Engineer: The target is an acyltransferase from Odoribacter laneus, or possibly one domain of it: MKHKLLILYCWFIRTVLYFFPDIPIIMKFRGWLYSFVLKQCGRNFQVVHNVIINTPQCFVIGDNVRVGLFVRLNGGQYSECYIKDDVIIGQGTMISASNHEFNGKNYRDKKVTTKYITIINQGSWIGANCSITANSIVPAYSIIGANSCVTRRMENIEGALYGGVPAKFIKKIIIPEND

The starting minibinder is: MSLTKNQIYMIRMMAEVLVELADNEGAAESAAEDIESAFGFFDEEDQEEFAEYFDEFLEEAREAQ

Modelled complex:
């Protein structure tokens, strides 16, 4: 029963390390322990003490990814969620990388086998208390303003500020130059 | 360890957002709290570099208004 073992492992990490302070070396240690059950994990993954990661095999984590207080990473068994390099996920944000599907009666009885691909591209800052929904793409070097809901219909403009429910393009800020 | 180019860019974006929100005191305070939370992910040496870039970019963003 691999799914239940993953639940127990993630619970064990969160519980055992819960009372350790959220300083960089400890946050990196949590990230390192989680990396054994992620689909893929880069270097310096930083995880705060009360982050919840469900279905960790869904997540592909880049380098220097930082996940703040009360963040929930909710994966899907047949889904992939990419959180690329240098992304910061603000406190209270939930990523829902899979959806329940309607079976003609309700949303609970259908086994979810649809593959959802959710991507948070490099250098992006996700503000506090956002919702990132399945199939969403956050463009590189972008900011999602606090209390926003990112959906699959959001624009794909890099270096931009987005916000609202649903999140929409607000303004272009800076396009990174090549060195 | 020094800040990556992506991290320096993010600090500039933080400064730009704070200036964008200046007319809404509540939104500006919320953004500042988010920036302080982000600041806490960095080691002390990187925090010094973070603060230097943030102050520089904040001044630049204010002058561009």
């Amino acid at each position: 029963m691999k799914h239940k073992l993953l639940i127990l492992y993630c619970w064990f990490i969160r519980t055992v390390l819960y009372f350790f302070p959220d300083i960089p070396i400890i946050m990196k240690f949590r990230g390192w322990l989680y990396s054994f059950v992620l689909k893929q994990c880069g270097r310096n993954f930083q995880v705060v003490h009360n982050v919840i990661i469900n279905t960790p095999q869904c997540f592909v984590i880049g380098d220097n990814v930082r996940v703040g207080l009360f963040v929930r990473l909710n994966g899907g068994q047949y889904s992939e969620c990419y959180i690329k390099d240098d992304v910061i996920i603000g406190q209270g944000t939930m990523i829902s990388a899979s959806n329940h599907e309607f079976n003609g009666k309700n949303y609970r009885d259908k086994k979810v086998t649809t593959k959802y691909i959710t991507i948070i591209n490099q250098g992006s800052w996700i503000g506090a208390n956002c919702s990132i929904t399945a199939n969403s793409i956050v463009p590189a070097y972008s900011i999602i303003g606090a209390n926003s809901c990112v959906t699959r219909r959001m624009e794909n403009i890099e270096g931009a500020l987005y916000g609202g429910v649903p999140a929409k393009f607000i303004k272009k800020i800076i396009i990174p130059e090549n060195d | 360890m020094s800040l990556t180019k992506n991290q320096i860019y993010m600090i500039r974006m933080m400064a730009e957002v704070l200036v964008e929100l200046a007319d809404n005191e509540g939104a500006a305070e919320s953004a500042a709290e988010d920036i302080e939370s982000a600041f806490g992910f960095f080691d002390e040496e990187d925090q010094e570099e973070f603060a230097e870039y943030f102050d520089e970019f904040l001044e630049e963003a204010r002058e561009a208004q």

Analyst: All structures and binding effects discussed here are computed predictions, not measurements.

Engineer: Are T to A at binder position 4 and A to L at position 31 together likely to reinforce the interaction?

Analyst: No, they likely undermine it severely. T4, in the loop before helix 1, hydrogen-bonds to target D86, which an alanine side chain cannot do. A31, in helix 2, only grazes target W125. The candidate has no reliable binding pose, and either mutation could be responsible.

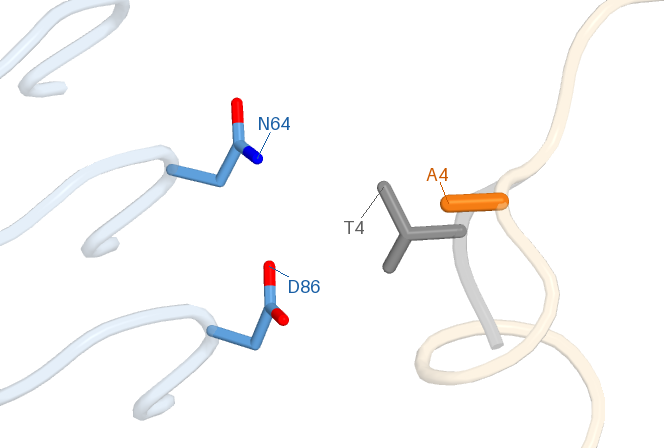
T to A at position 4 near target N64 and D86, with the old side chain gray, the new one orange and target residues blue. Throughout, dashed lines are the polar contacts of just the one model drawn; the text counts only contacts that most of the models share.

Engineer: What do Q to E at position 7 and E to Q at position 16 do to affinity?

Analyst: They raise predicted affinity, and this candidate becomes the incumbent. Both sit in helix 1. E7 keeps the packing on target D86 and adds a salt bridge with target R66, which may outweigh the like charge of D86. Q16 only brushes target I173 and I174, where E16 packed on I173. Binder K5 also loses its salt bridge with target D179. Neither mutation can be credited alone.

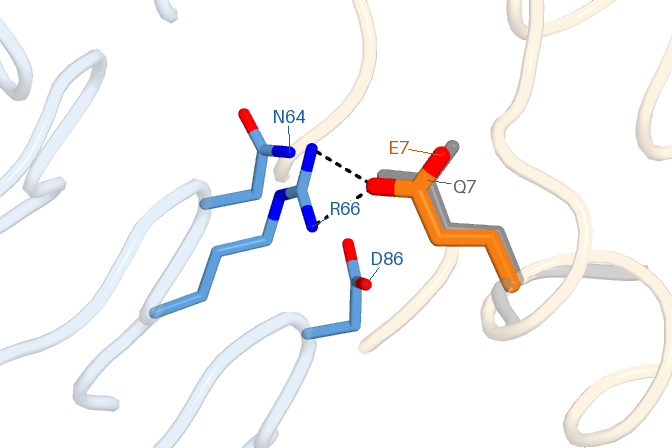
Q to E at position 7, with target N64, R66 and D86.

Engineer: How does M to I at position 14 alter recognition of the target?

Analyst: Predicted recognition worsens sharply. M14, in helix 1, lies against target W125, and with isoleucine no dependable pose emerges. A shorter, branched side chain probably cannot follow the ring as flexible methionine does.

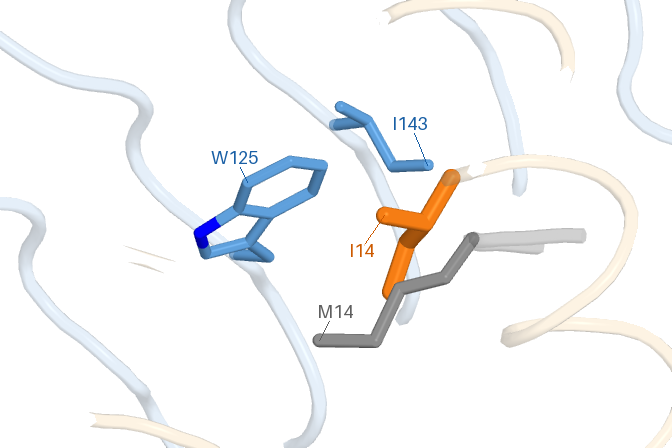
M to I at position 14, with target W125 and I143.

Engineer: Is the variant with Y to F at position 9 a weaker or stronger partner?

Analyst: Weaker, the prediction suggests. Y9, in helix 1, packs on target Y141 and P176. Phenylalanine, lacking the hydroxyl, keeps Y141 but trades P176 for I175, which may be a poorer fit.

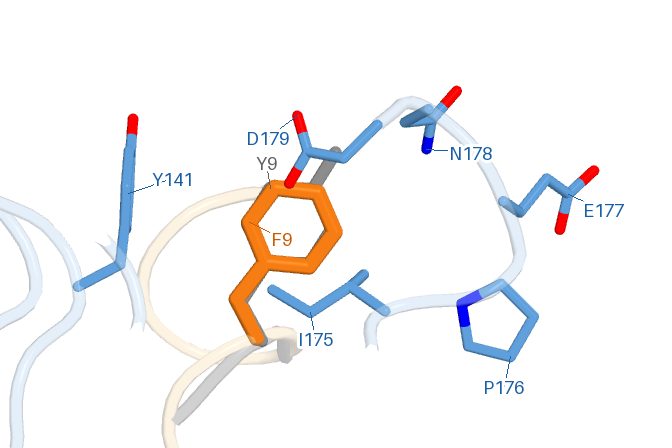
Y to F at position 9, with target Y141 and the stretch from I175 to D179.

Engineer: What happens to affinity with D to Y at position 34?

Analyst: Predicted affinity falls steeply. D34, in helix 2, rests against target W125, whereas the tyrosine variant finds no convincing pose. The site may not tolerate a bulky ring, or may prefer an acid.

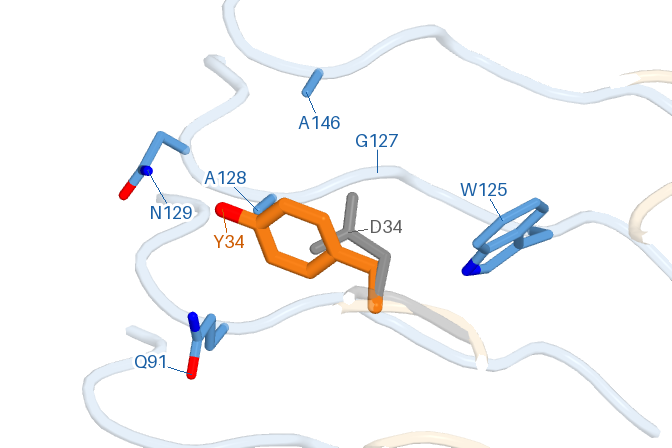
D to Y at position 34, laid onto the incumbent's pose, with target residues including W125 and A128.

Engineer: Is A to G at position 31 likely to reinforce the interaction?

Analyst: No, it likely weakens it greatly. The light touch on target W125 disappears, and binder M10, I35 and A38 lose their packing on target S124, W125 and I88, respectively. Glycine favors helices less than alanine does, so it may loosen helix 2.

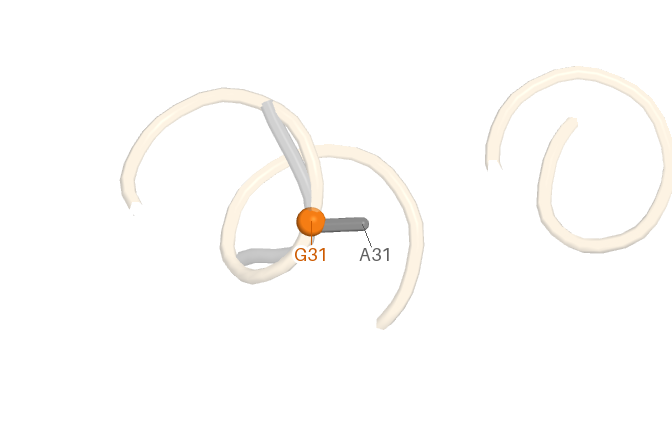
A to G at position 31, with no target residue close enough to draw.

Engineer: What does T to L at position 4 do to affinity?

Analyst: It greatly reduces predicted affinity. The hydrogen bond to target D86 gives way to a faint contact with target N64, and binder N6 loses its hydrogen bond to target Y141. The threonine hydroxyl seems to help position the start of helix 1.

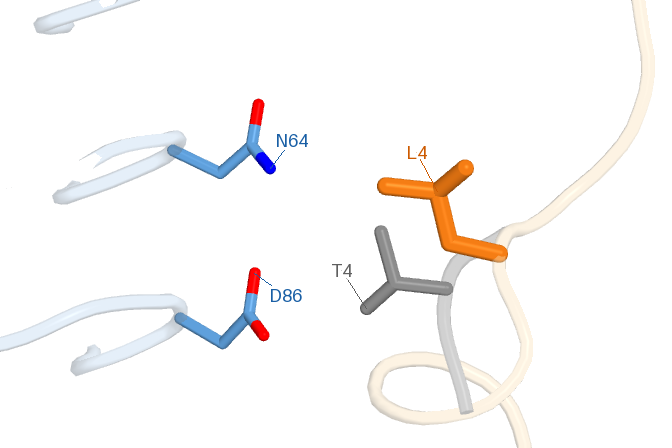
T to L at position 4, with target N64 and D86.

Engineer: How do T to I at position 4 and F to D at position 41 alter recognition?

Analyst: Recognition is predicted to be far worse, with no trustworthy pose. F41, in helix 2, nestles among target M27, Q46, V48, R66, V67 and I88, and its backbone hydrogen-bonds to Q46. Aspartate would put a charge in that largely nonpolar pocket, but the T4 hydroxyl goes too, so the effects cannot be separated.

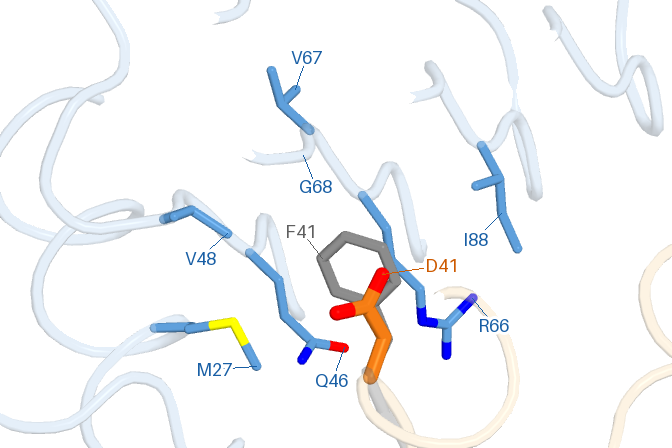
F to D at position 41, laid onto the incumbent's pose, with target residues including M27, V48, V67 and I88.

Engineer: Do R to V at position 12 and F to T at position 41 make a weaker or stronger partner?

Analyst: Much weaker, by prediction. R12, in helix 1, packs on target P176, and F41 fills its pocket. With both shortened, the binder has no clear placement. Threonine probably leaves the pocket underfilled, though losing arginine may matter as well.

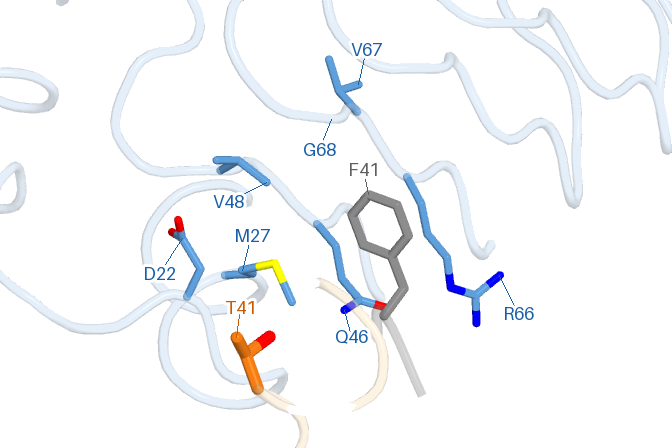
F to T at position 41, laid onto the incumbent's pose, with target residues including M27, Q46, V48 and R66.

Engineer: What happens to affinity with D to E at position 34?

Analyst: Predicted affinity rises, and this is the new incumbent. Where D34 lay against target W125, E34 packs on target A128 and hydrogen-bonds to its backbone. The extra methylene plausibly brings the acid within easier reach of that loop. Binder E20 loses some packing on target K171 but keeps their salt bridge.

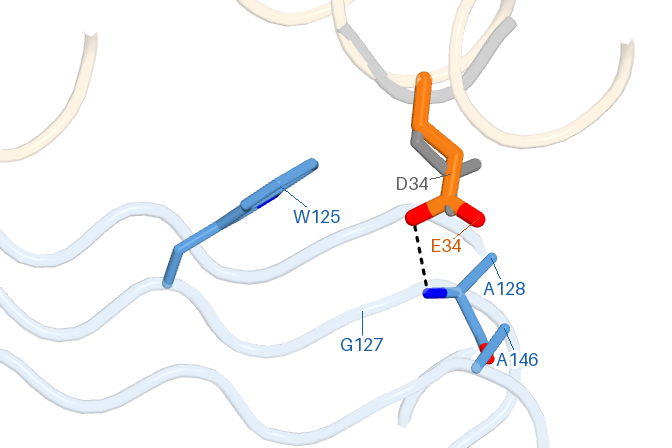
D to E at position 34, with target W125, G127, A128 and A146.

Engineer: Is R to E at position 12 likely to reinforce the interaction?

Analyst: No, it is likely to undermine it badly. Neither the incumbent's R12 nor E12 holds a steady target contact, yet distant binder D43 loses its salt bridge with target K28. Local contacts do not explain this.

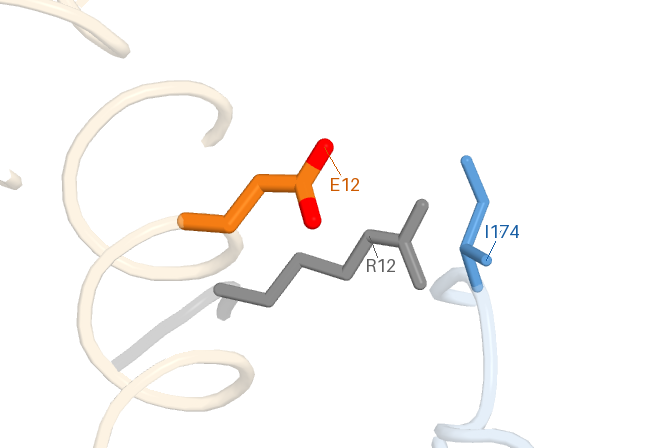
R to E at position 12, with target I174.

Engineer: What does K to E at position 5 do to affinity?

Analyst: It reduces predicted affinity, although binder Y9 regains packing on target P176. Neither side chain at this helix 1 position contacts the target consistently. Repulsion from nearby target D179 is possible, but the contacts do not establish it.

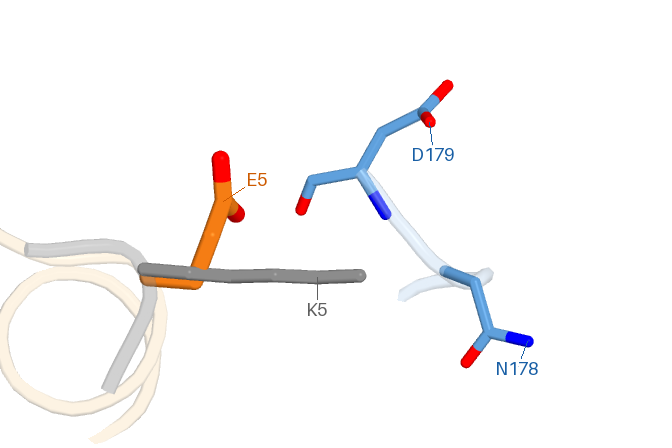
K to E at position 5, with target N178 and D179.

Engineer: How does R to L at position 12 alter recognition?

Analyst: Modelled recognition deteriorates greatly, leaving no credible pose, although R12 has no lasting target contact to lose. Since both an acid and a nonpolar replacement fare poorly, arginine may contribute indirectly, perhaps through charge balance or the binder's own fold.

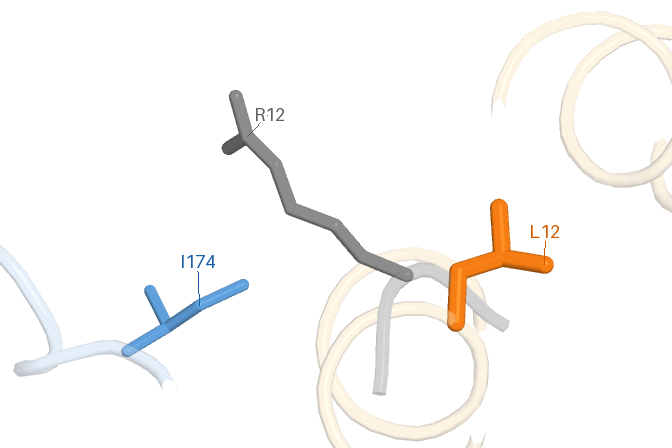
R to L at position 12, laid onto the incumbent's pose, with target I174.

Engineer: Is the variant with Y to I at position 9 a weaker or stronger partner?

Analyst: Stronger, according to the prediction, and it becomes the incumbent. Y9 was by now packing only on target Y141, while I9 reaches both Y141 and P176. Binder E34 also gains packing on target W125. Given the phenylalanine result, a compact aliphatic side chain seems to fit here better than a ring.

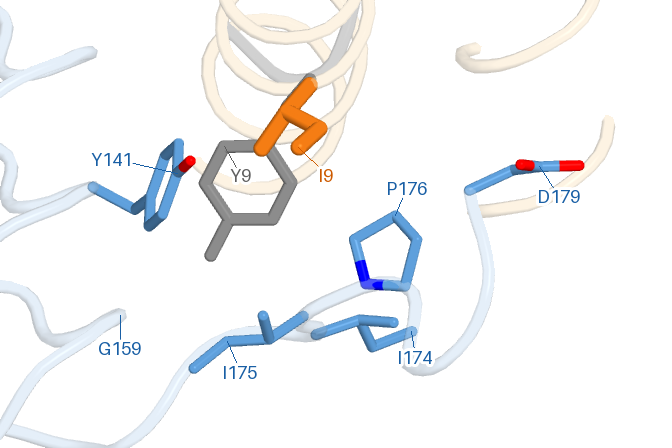
Y to I at position 9, with target residues including Y141, I174 and P176.

Engineer: What happens to affinity with E to K at position 59?

Analyst: Predicted affinity holds about steady, so the incumbent stays. This helix 3 position makes no stable target contact with either charge, which probably explains its tolerance.

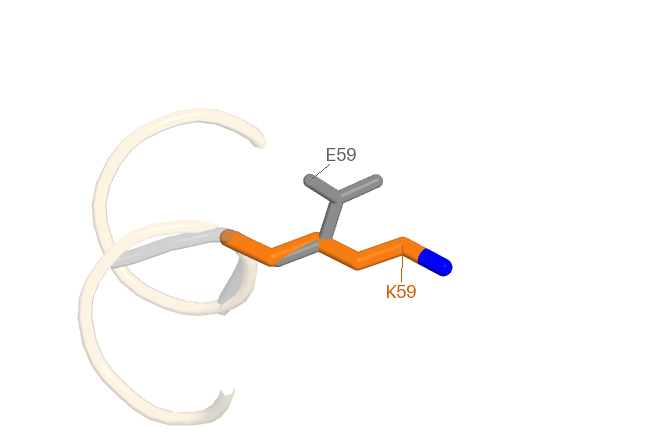
E to K at position 59, with no target residue close enough to draw.

Engineer: Is D to P at position 43 likely to reinforce the interaction?

Analyst: No, a large loss is likely. D43, in the loop after helix 2, packs on target P24 and forms a salt bridge with target K28. The proline variant has no reliable pose, perhaps because it removes that charge and constrains the backbone near binder F41.

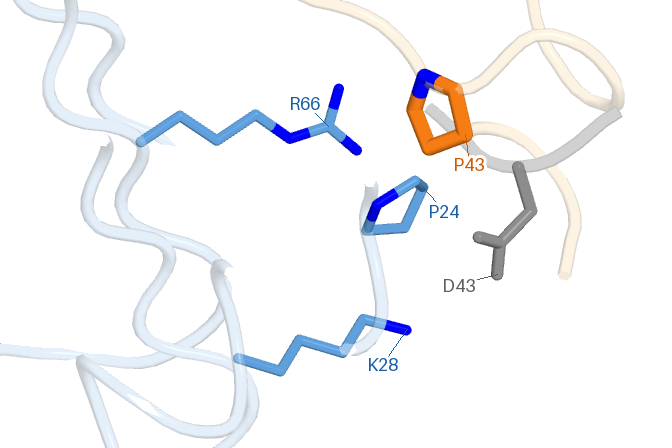
D to P at position 43, with target P24, K28 and R66.

Engineer: What do E to Y at position 20 and A to I at position 27 do to affinity?

Analyst: They cut predicted affinity sharply, and no dependable pose remains. Tyrosine cannot keep the salt bridge from E20, in helix 1, to target K171. A27, in helix 2, has no regular target contact, but isoleucine might disturb the fold. Their separate effects are unknown.

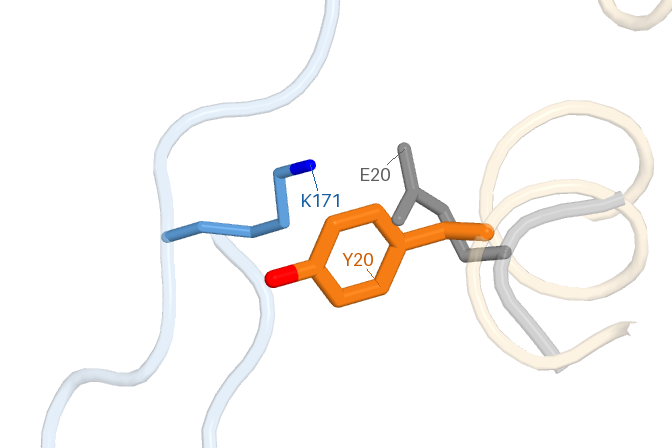
E to Y at position 20, laid onto the incumbent's pose, with target K171.

Engineer: Which design comes out best overall?

Analyst: The one carrying Q to E at position 7, Y to I at 9, E to Q at 16 and D to E at 34. It is predicted to bind far better than the start, with a confidently modelled interface: MSLTKNEIIMIRMMAQVLVELADNEGAAESAAEEIESAFGFFDEEDQEEFAEYFDEFLEEAREAQ

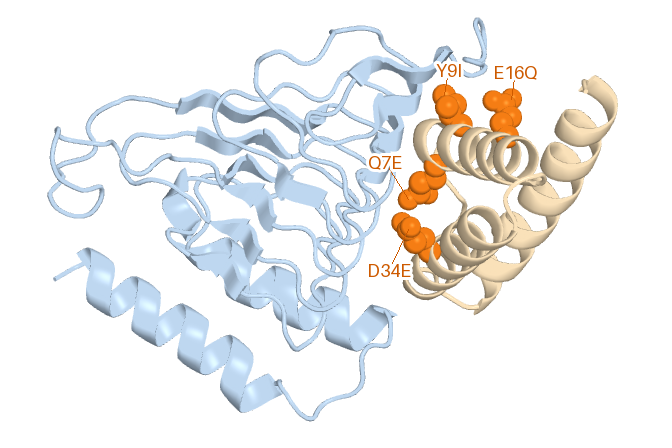
The final complex, with the target pale blue, the binder pale orange and side chains that differ from the start as orange spheres.

Engineer: What does this target want from a binder?

Analyst: The predictions favor a nonpolar center, with binder M10, M14 and I35 around target W125, M13 and V17 on target I143, and A38 on target I88. They favor isoleucine at 9 against target Y141 and P176, and F41 in the pocket by target M27 and V48, though F41 is only changed alongside other mutations.

Around that center they favor polar partners: binder T4 and N6 for target D86, acids at 7, 20 and 43 for target R66, K171 and K28, and E34 and Q16 for the backbones of target A128 and I174. The support for 7, 16 and 20 comes from paired mutations.

They favor keeping K5 and R12 despite their sparse contacts, and avoiding leucine at 4, branched isoleucine at 14, glycine at 31, tyrosine at 34 and proline at 43.